# Designing a minibinder for a Neobacillus DUF1878 family protein

The target is a DUF1878 family protein from Neobacillus.

Target sequence: MDKYEMLAEKINMLEFHQKLLLEVVDHPSKKFTRLIIESGLSESEVNHFYSICDKLSKKLEEQKAEGYVYFHPLFDELSISMPDKLDIGQTIKACLSQNLYKSLFQEFEKVIEPS

Starting binder sequence: SSELEKLKAKGKNLTPEDMMKVEDFMMKKFSLGIFSGKDRKEIVKAKIVIFRNPNPSREQKEEALKILKKKKEKYPQFALIFEILIMVAENMLQ

Co-folded model of the target and the binder:
């Protein structure tokens, strides 16, 4: 067995153990943390996501102060910029469950769930 | 879908209010995870040309139209939405 096959087998084992650990540790208040793990995001991708959310949160605050009530353009910016691996609907709900960027994702929740 | 059929039938007579309804329909589809990451980004790029850019270049309009036609073929279950967007993009090119 060559070293690439041995590494692939070790990675498969670690992924299986990770799945078992997620079943053991089920934390309802950690839905975004769980989404990171299940989506396979790297730390760099997570930091990039936070950077986008920081920028958009500042834009939202500025636009609200200017009297804006329509924020679909900010939602589009998130949708374009966020990692491909993340589902946008799941991400909004998961971030809200952990109080991450609450104002931002409360507005985006209105965009996707009007009733 | 009855609402989408009514919107399609309006053709060039779509009002800004009608366009908001089309946009709302698209946003709900993104939230359901139906459009995957790369497809989502391409569709949003086309959406921005149609809904957000006040003065898109001819190249931007042509690229949006190409994207929309490709996605219509890939997602025949949502053909009405893409047909409306294609109709709008073609009107912008005239």
């Amino acid at each position: 067995m060559d070293k690439y096959e041995m590494l692939a087998e070790k990675i498969n084992m670690l992924e299986f153990h990770q799945k078992l650990l997620l079943e053991v540790v089920d934390h309802p208040s950690k839905k975004f943390t769980r989404l990171i793990i299940e989506s396979g995001l790297s730390e760099s991708e997570v930091n990039h996501f936070y950077s986008i959310c920081d920028k958009l949160s500042k834009k939202l605050e500025e636009q609200k102060a200017e009297g804006y009530v329509y924020f679909h353009p900010l939602f589009d910016e998130l949708s374009i910029s966020m990692p491909d691996k993340l589902d946008i609907g799941q991400t909004i709900k998961a971030c809200l469950s952990q109080n991450l960027y609450k104002s931002l994702f409360q507005e985006f929740e209105k965009v996707i769930e009007p009733s | 879908s009855s609402e989408l059929e009514k919107l399609k039938a309006k053709g060039k007579n779509l009002t800004p209010e009608d366009m908001m309804k089309v946009e709302d329909f698209m946003m709900k589809k993104f939230s359901l995870g139906i459009f995957s990451g790369k497809d989502r980004k391409e569709i949003v790029k086309a959406k921005i040309v149609i809904f957000r850019n006040p003065n898109p270049s001819r190249e931007q309009k042509e690229e949006a139209l190409k994207i929309l036609k490709k996605k219509k073929e890939k997602y025949p279950q949502f053909a009405l939405i893409f047909e409306i967007l294609i109709m709008v993009a073609e009107n912008m090119l005239q």

Every structure and binding outcome described here is predicted by computer, not measured.

## The binder's second and third helices

Would V44P/K47L be expected to raise or lower binding? Both replacements fall in the binder's third helix, and their original contacts are unknown because the starting design cannot be reliably placed on the target. Lower it, the prediction suggests. The placement stays uncertain, so contacts offer no explanation, though proline may disrupt the helix.

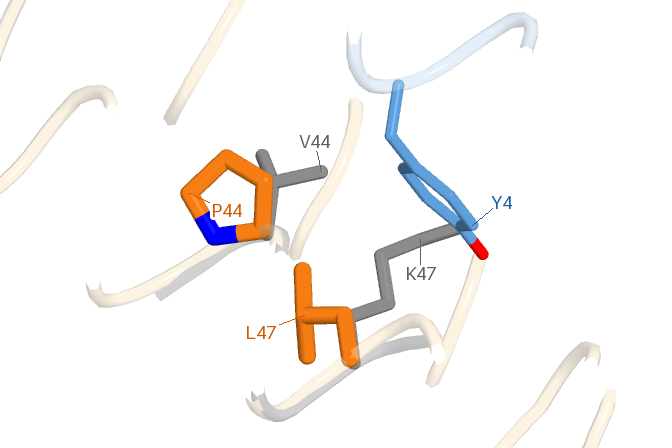
V44P/K47L near target Tyr4, with the old binder laid onto the new pose; close-ups show old side chains in gray, new ones in orange and target residues in blue. Each close-up shows one of several predicted models, with close polar atoms joined by dashes; only those that persist from model to model count as bonds in the text.

Is E23W/M27Q/R40K better, worse or the same as the starting design? It alters two second-helix residues and one third-helix residue, none with known partners. Worse, by prediction. Again no dependable binding position emerges, and the cause is unclear.

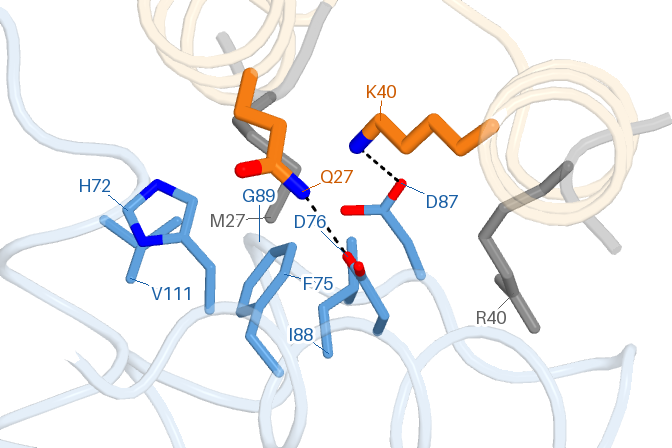
R40K and M27Q with target His72, Phe75, Asp76, Ile88 and Val111.

If E23D/K29L/G33Y were made, would predicted binding suffer? Binder Glu23 and Lys29 lie in the second helix and Gly33 in the following loop, all without established contacts. No, predicted binding improves greatly, and this becomes the best design so far.

The binder now has a well-defined position. Its Asp23 hydrogen-bonds to target Tyr70 and rests against Tyr70 and His72, despite the nearby negative charge of target Asp76. Binder Tyr33 meets target Asp87, while Leu29 has no consistent partner. The shorter acid may suit this spot, but this design cannot separate the three replacements.

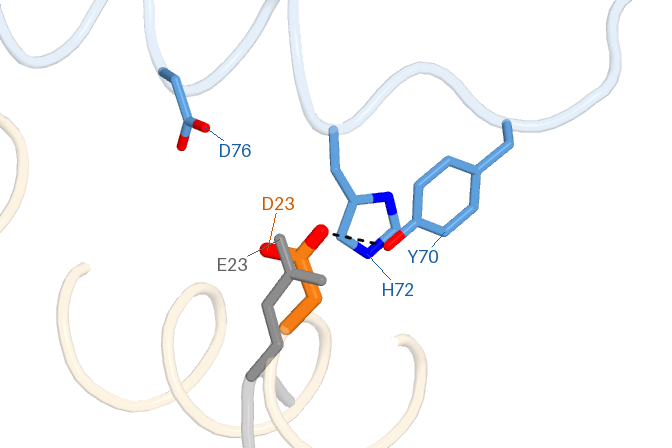
E23D with target Tyr70, His72 and Asp76.

## Around target Tyr70, His72 and Phe75

What is the computed binding outcome of D24L/M27L? In the second helix, binder Asp24 hydrogen-bonds to target His72 and touches Val111, while binder Met27 lies against His72, Phe75, Phe108, Val111 and Ile112. A large predicted reduction.

Leu24 touches the same residues but cannot make the hydrogen bond, and Leu27 no longer reaches Phe108 or Ile112. Binder Asp23 gains a hydrogen bond to His72, but binder Phe30 loses Phe75. Methionine's reach, aspartate's polarity or both probably matter.

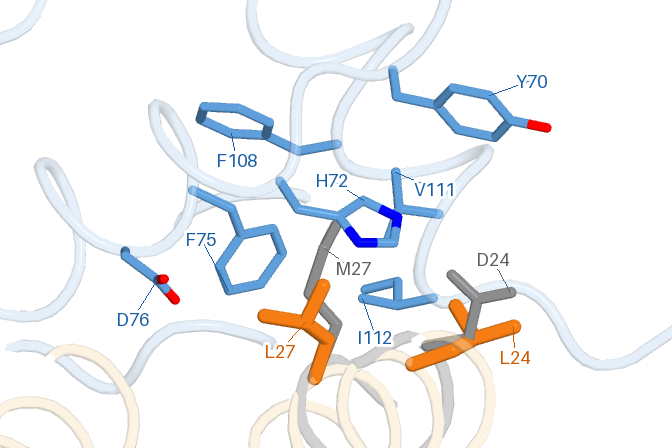
M27L and D24L with target His72, Phe75, Phe108, Val111 and Ile112.

Relative to the best design so far, would D23E/R52K be expected to raise or lower binding? Binder Asp23 bonds to target Tyr70; binder Arg52, in the third helix, touches target His72 and Pro73 and forms a salt bridge with Asp76. Lower it sharply, the prediction says. The binder's position becomes uncertain. Both charges are preserved, which suggests that length or shape matters at one site or both.

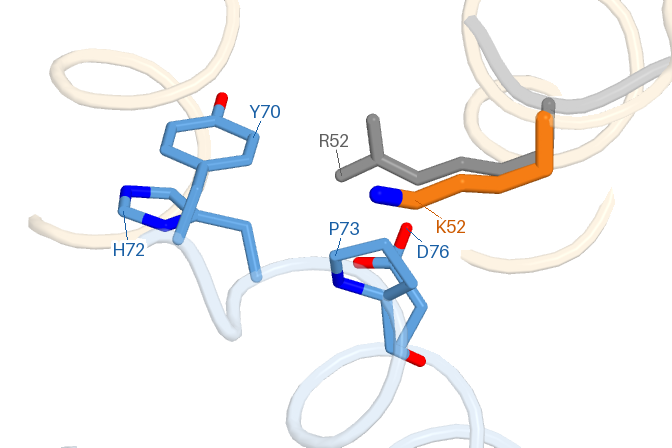
R52K, laid onto the earlier pose, with target His72, Pro73 and Asp76.

Is D23F better, worse or the same? It puts an aromatic ring in place of the small acid that contacts target Tyr70 and His72. Much worse, as modelled, with no reliable complex. This lone replacement shows that position 23 matters, probably because phenylalanine is bulky and cannot make aspartate's hydrogen bond.

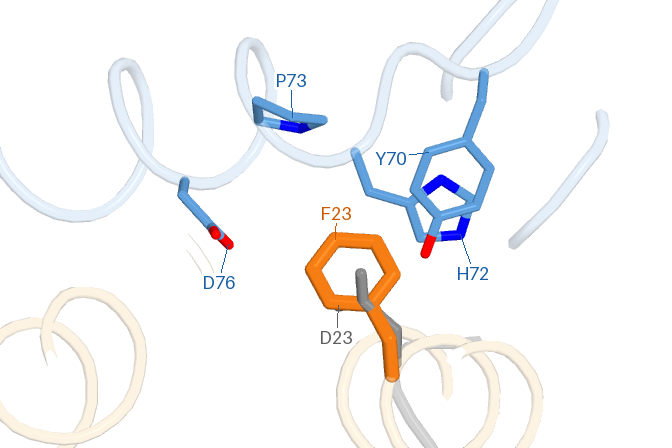
D23F, laid onto the earlier pose, with target Tyr70, His72 and Asp76.

Would modelled binding suffer with M20N/K38L/R52Y? Binder Met20, in the second helix, leans on target Tyr70; Lys38, in the third, grazes target Asp84; and Arg52 pairs with target Asp76. Yes, predicted binding suffers badly, and the docking is unresolved. Tyrosine cannot form the salt bridge and asparagine offers less nonpolar surface, so either could contribute.

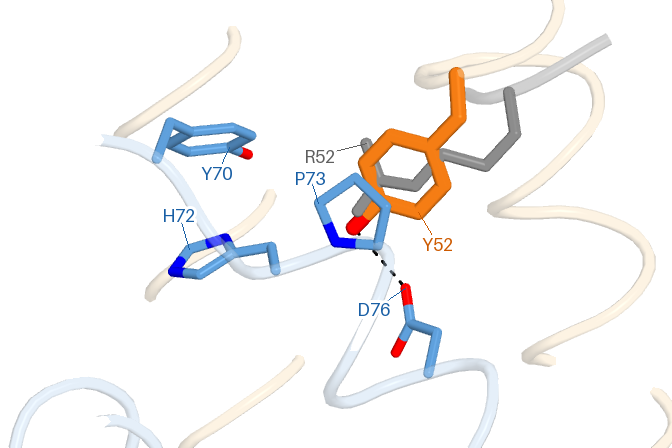
R52Y with target His72, Pro73 and Asp76.

## Target Asp76 and its neighbors

What comes of L32M/K47N/R52M? Binder Leu32, late in the second helix, only brushes target Asp87, while binder Lys47 and Arg52 both form salt bridges with target Asp76. A steep fall in predicted binding. No clear arrangement remains, plausibly because Asp76 loses both positive partners.

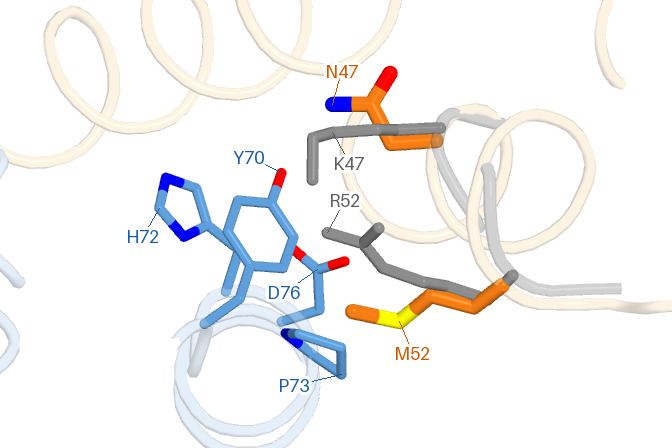
R52M and K47N, laid onto the earlier pose, with target His72, Pro73 and Asp76.

Would D23L be expected to raise or lower binding? It removes a binder acid that bonds to target Tyr70 but sits near the like-charged Asp76. Lower it, and by a lot, as modelled.

Leu23 touches target His72 but loses Tyr70. Farther away, binder Arg40 loses its packing against target Met82, and binder Val44 loses target Ser79. Leucine is close to aspartate in shape, so the polar group seems worth more than relief from charge repulsion.

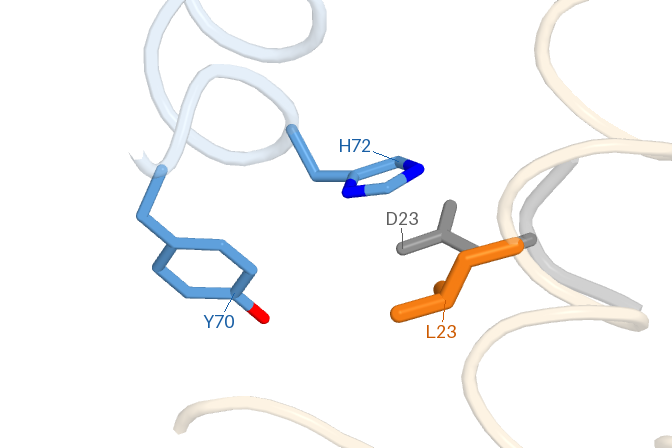
D23L with target Tyr70 and His72.

Is D23E/K47Q/R52M better, worse or the same as the best design so far? It lengthens the acid facing target Tyr70 and neutralizes both binder residues paired with target Asp76. Far worse, by prediction, and the binder cannot be placed with confidence. Lost salt bridges are a likely cause, although the longer acid may share responsibility.

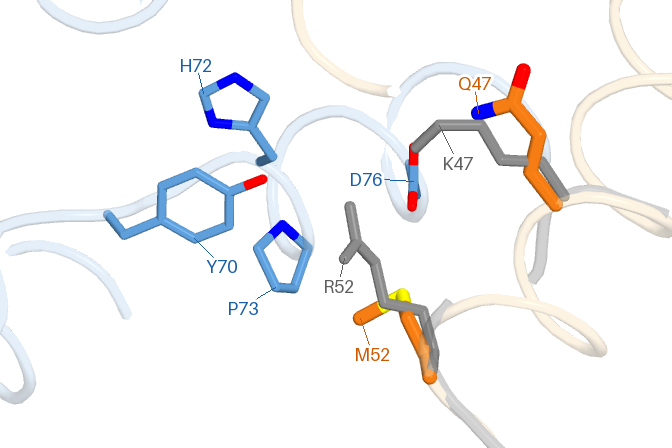
R52M and K47Q, laid onto the earlier pose, with target His72, Pro73 and Asp76.

If M27R/K28R/K47I were made, would computed binding suffer? Binder Met27 sits in the nonpolar patch around target Phe75, neighboring Lys28 touches target Val111, and Lys47 pairs with target Asp76. Yes, a heavy loss is predicted, with no settled docking. Pushing a charge into that patch and removing a salt bridge could each be costly.

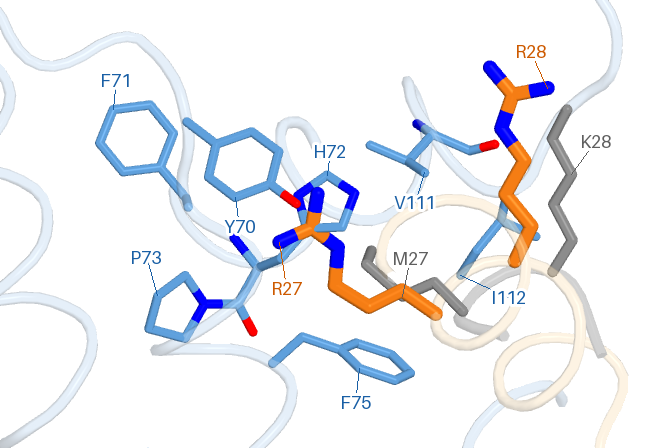
M27R and K28R, laid onto the earlier pose, with target His72, Phe75, Val111 and Ile112.

What is the outcome of M20E/D23E? Binder Met20 and Asp23 both contact target Tyr70. A large reduction in computed binding, leaving the complex ill-defined. Extra negative charge near target Asp76 may be unwelcome, or the longer acid at 23 may miss the hydrogen bond.

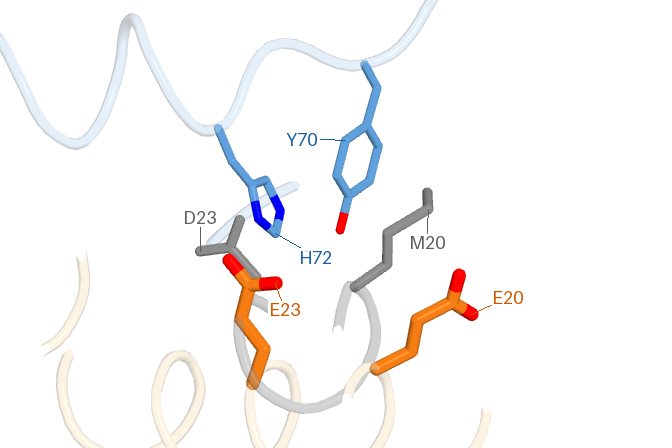
D23E and M20E with target Tyr70 and His72.

## From target Asp76 to the Met82–Asp87 loop

Would K38N/K41M be predicted to raise or lower binding? Binder Lys38 skims target Asp84. Binder Lys41, one helical turn along, touches target Ile80, forms a salt bridge with Asp84 and hydrogen-bonds to the Met82 backbone. Lower it substantially, according to the model.

Asn38 has no regular partner, and Met41 only brushes Ile80. Binder Met27, Tyr33 and Ile48 also lose contact with target Phe108, Asp87 and Asp76, respectively. Lys41's charged tip is probably the greater loss, given how little Lys38 touches.

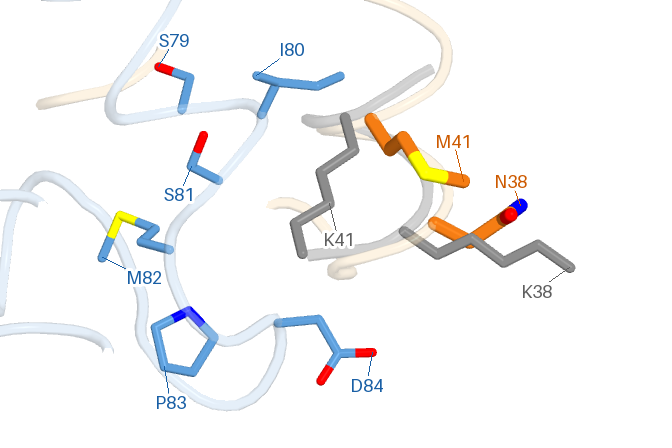
K41M and K38N with target Ile80, Met82 and Asp84.

Is K45V/R52K better, worse or the same? In the third helix, binder Lys45 rests on target Ile80, and Arg52 contacts target His72, Pro73 and Asp76. Much worse in the prediction, which finds no trustworthy placement. Lysine may not substitute for arginine's broad, flat tip, but valine is also shorter than Lys45 and less suited to a helix.

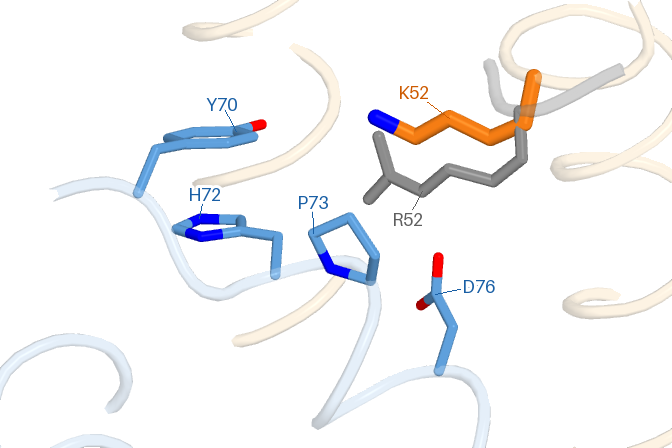
R52K with target His72, Pro73 and Asp76.

Would binding be expected to suffer with D23S/I48Y? Binder Asp23 bonds to target Tyr70, and Ile48, in the third helix, lies against target Asp76 and Ile80. Yes, predicted binding drops severely, and the binder's location is in doubt. Serine may be too short to reach Tyr70, or tyrosine too large for position 48.

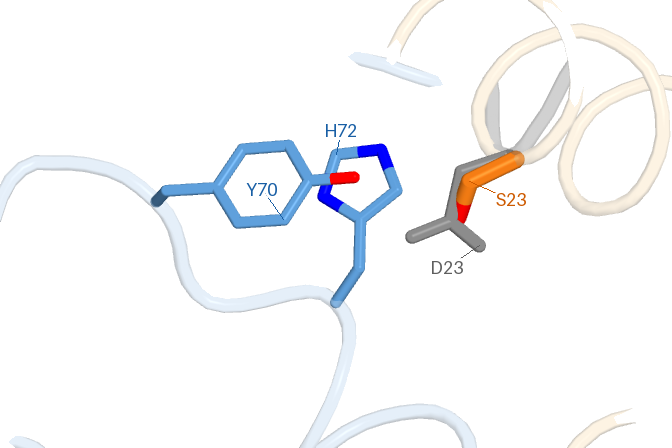
D23S, laid onto the earlier pose, with target Tyr70 and His72.

## The binder's loop and the helix before it

What does G37E do to modelled binding? Binder Gly37, in the loop before the third helix, makes slight contact with target Asp84. A large predicted reduction, with no dependable docking. Glutamate may be repelled by target Asp84 and Asp87, or the loop may need glycine's flexibility.

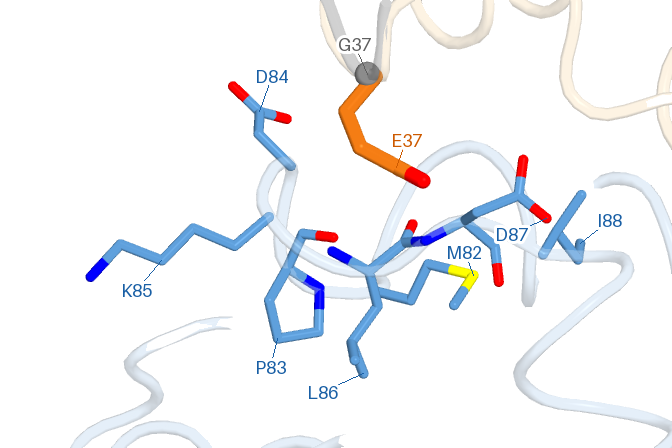
G37E, laid onto the earlier pose, with the target loop including Asp84 and Asp87.

Would Y33G be expected to raise or lower binding? It restores the original glycine where binder Tyr33 lies against target Asp87. Raise it, by prediction, making this the best design so far.

Gly33 hardly contacts Asp87, while binder Lys41 gains a hydrogen bond to the target Ile80 backbone. A more flexible loop may let the third helix settle better. The earlier gain from E23D/K29L/G33Y therefore seems not to depend on the tyrosine.

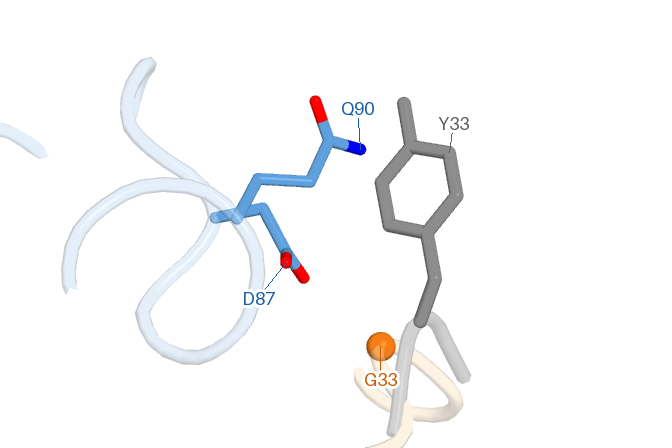
Y33G with target Asp87 and Gln90.

Is F25E/S31L better, worse or the same as the best design so far? In the second helix, binder Phe25 has no consistent target contact, and Ser31 touches target Ile112. Better, by prediction, and both replacements are kept.

Glu25 also stays clear of the target, while Leu31 contacts both Phe75 and Ile112. Binder Arg40 gains hydrogen bonds to the target backbone at Met82 and Pro83 but no longer packs against Met82. Binder Lys41 loses its new hydrogen bond, and Ile48 loses target Ile80. Leucine probably fills the nonpolar patch better than serine, though neither replacement is tested alone.

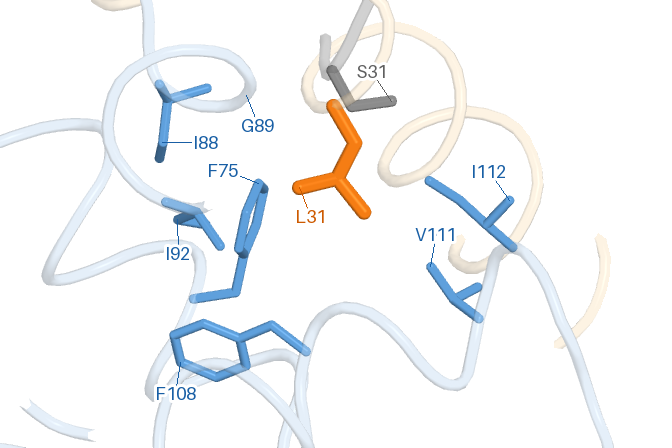
S31L with target Phe75, Ile88, Ile92, Phe108 and Ile112.

## The whole interface

The best design overall carries E23D/F25E/K29L/S31L. It has a confidently modelled interface and is predicted to bind far better than the start.

Final binder sequence: SSELEKLKAKGKNLTPEDMMKVDDEMMKLFLLGIFSGKDRKEIVKAKIVIFRNPNPSREQKEEALKILKKKKEKYPQFALIFEILIMVAENMLQ

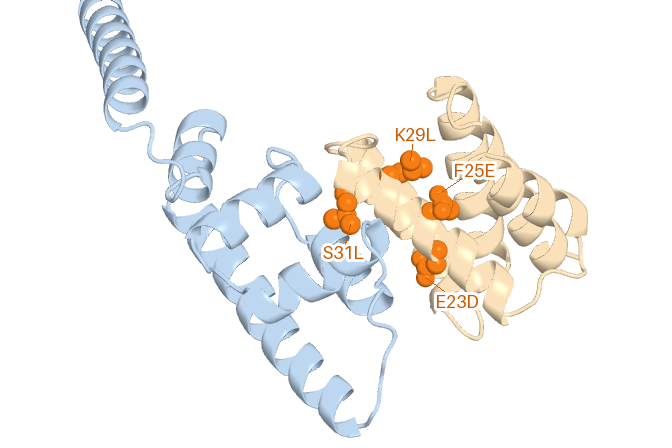
The final complex, with the target in pale blue, the binder in pale orange and side chains that differ from the start as orange spheres.

The predictions favor nonpolar side chains over the target's Phe75, Phe108, Val111 and Ile112 patch: binder Met27, Phe30 and Leu31, with Lys28 against Val111. Beside them, they favor short acids, with binder Asp23 bonding to target Tyr70 and Asp24 to His72, while binder Met20 also covers Tyr70.

On the third helix, they favor long, positive side chains. Binder Lys47 and Arg52 pair with target Asp76, and Lys41 with Asp84. Binder Arg40 bonds to the target backbone at Ser79, Met82, Pro83 and Leu86, while binder Val44 fits against target Asp76, Ser79 and Ile80. Many of these preferences rest on modelled contacts and combined replacements.

Single replacements argue most directly against leucine or phenylalanine at binder position 23, and for keeping glycine rather than tyrosine at 33 or glutamate at 37. Combined replacements also caution against shortening or charging Met27, replacing Arg52 even with lysine, and neutralizing the binder's partners for target Asp76 and Asp84.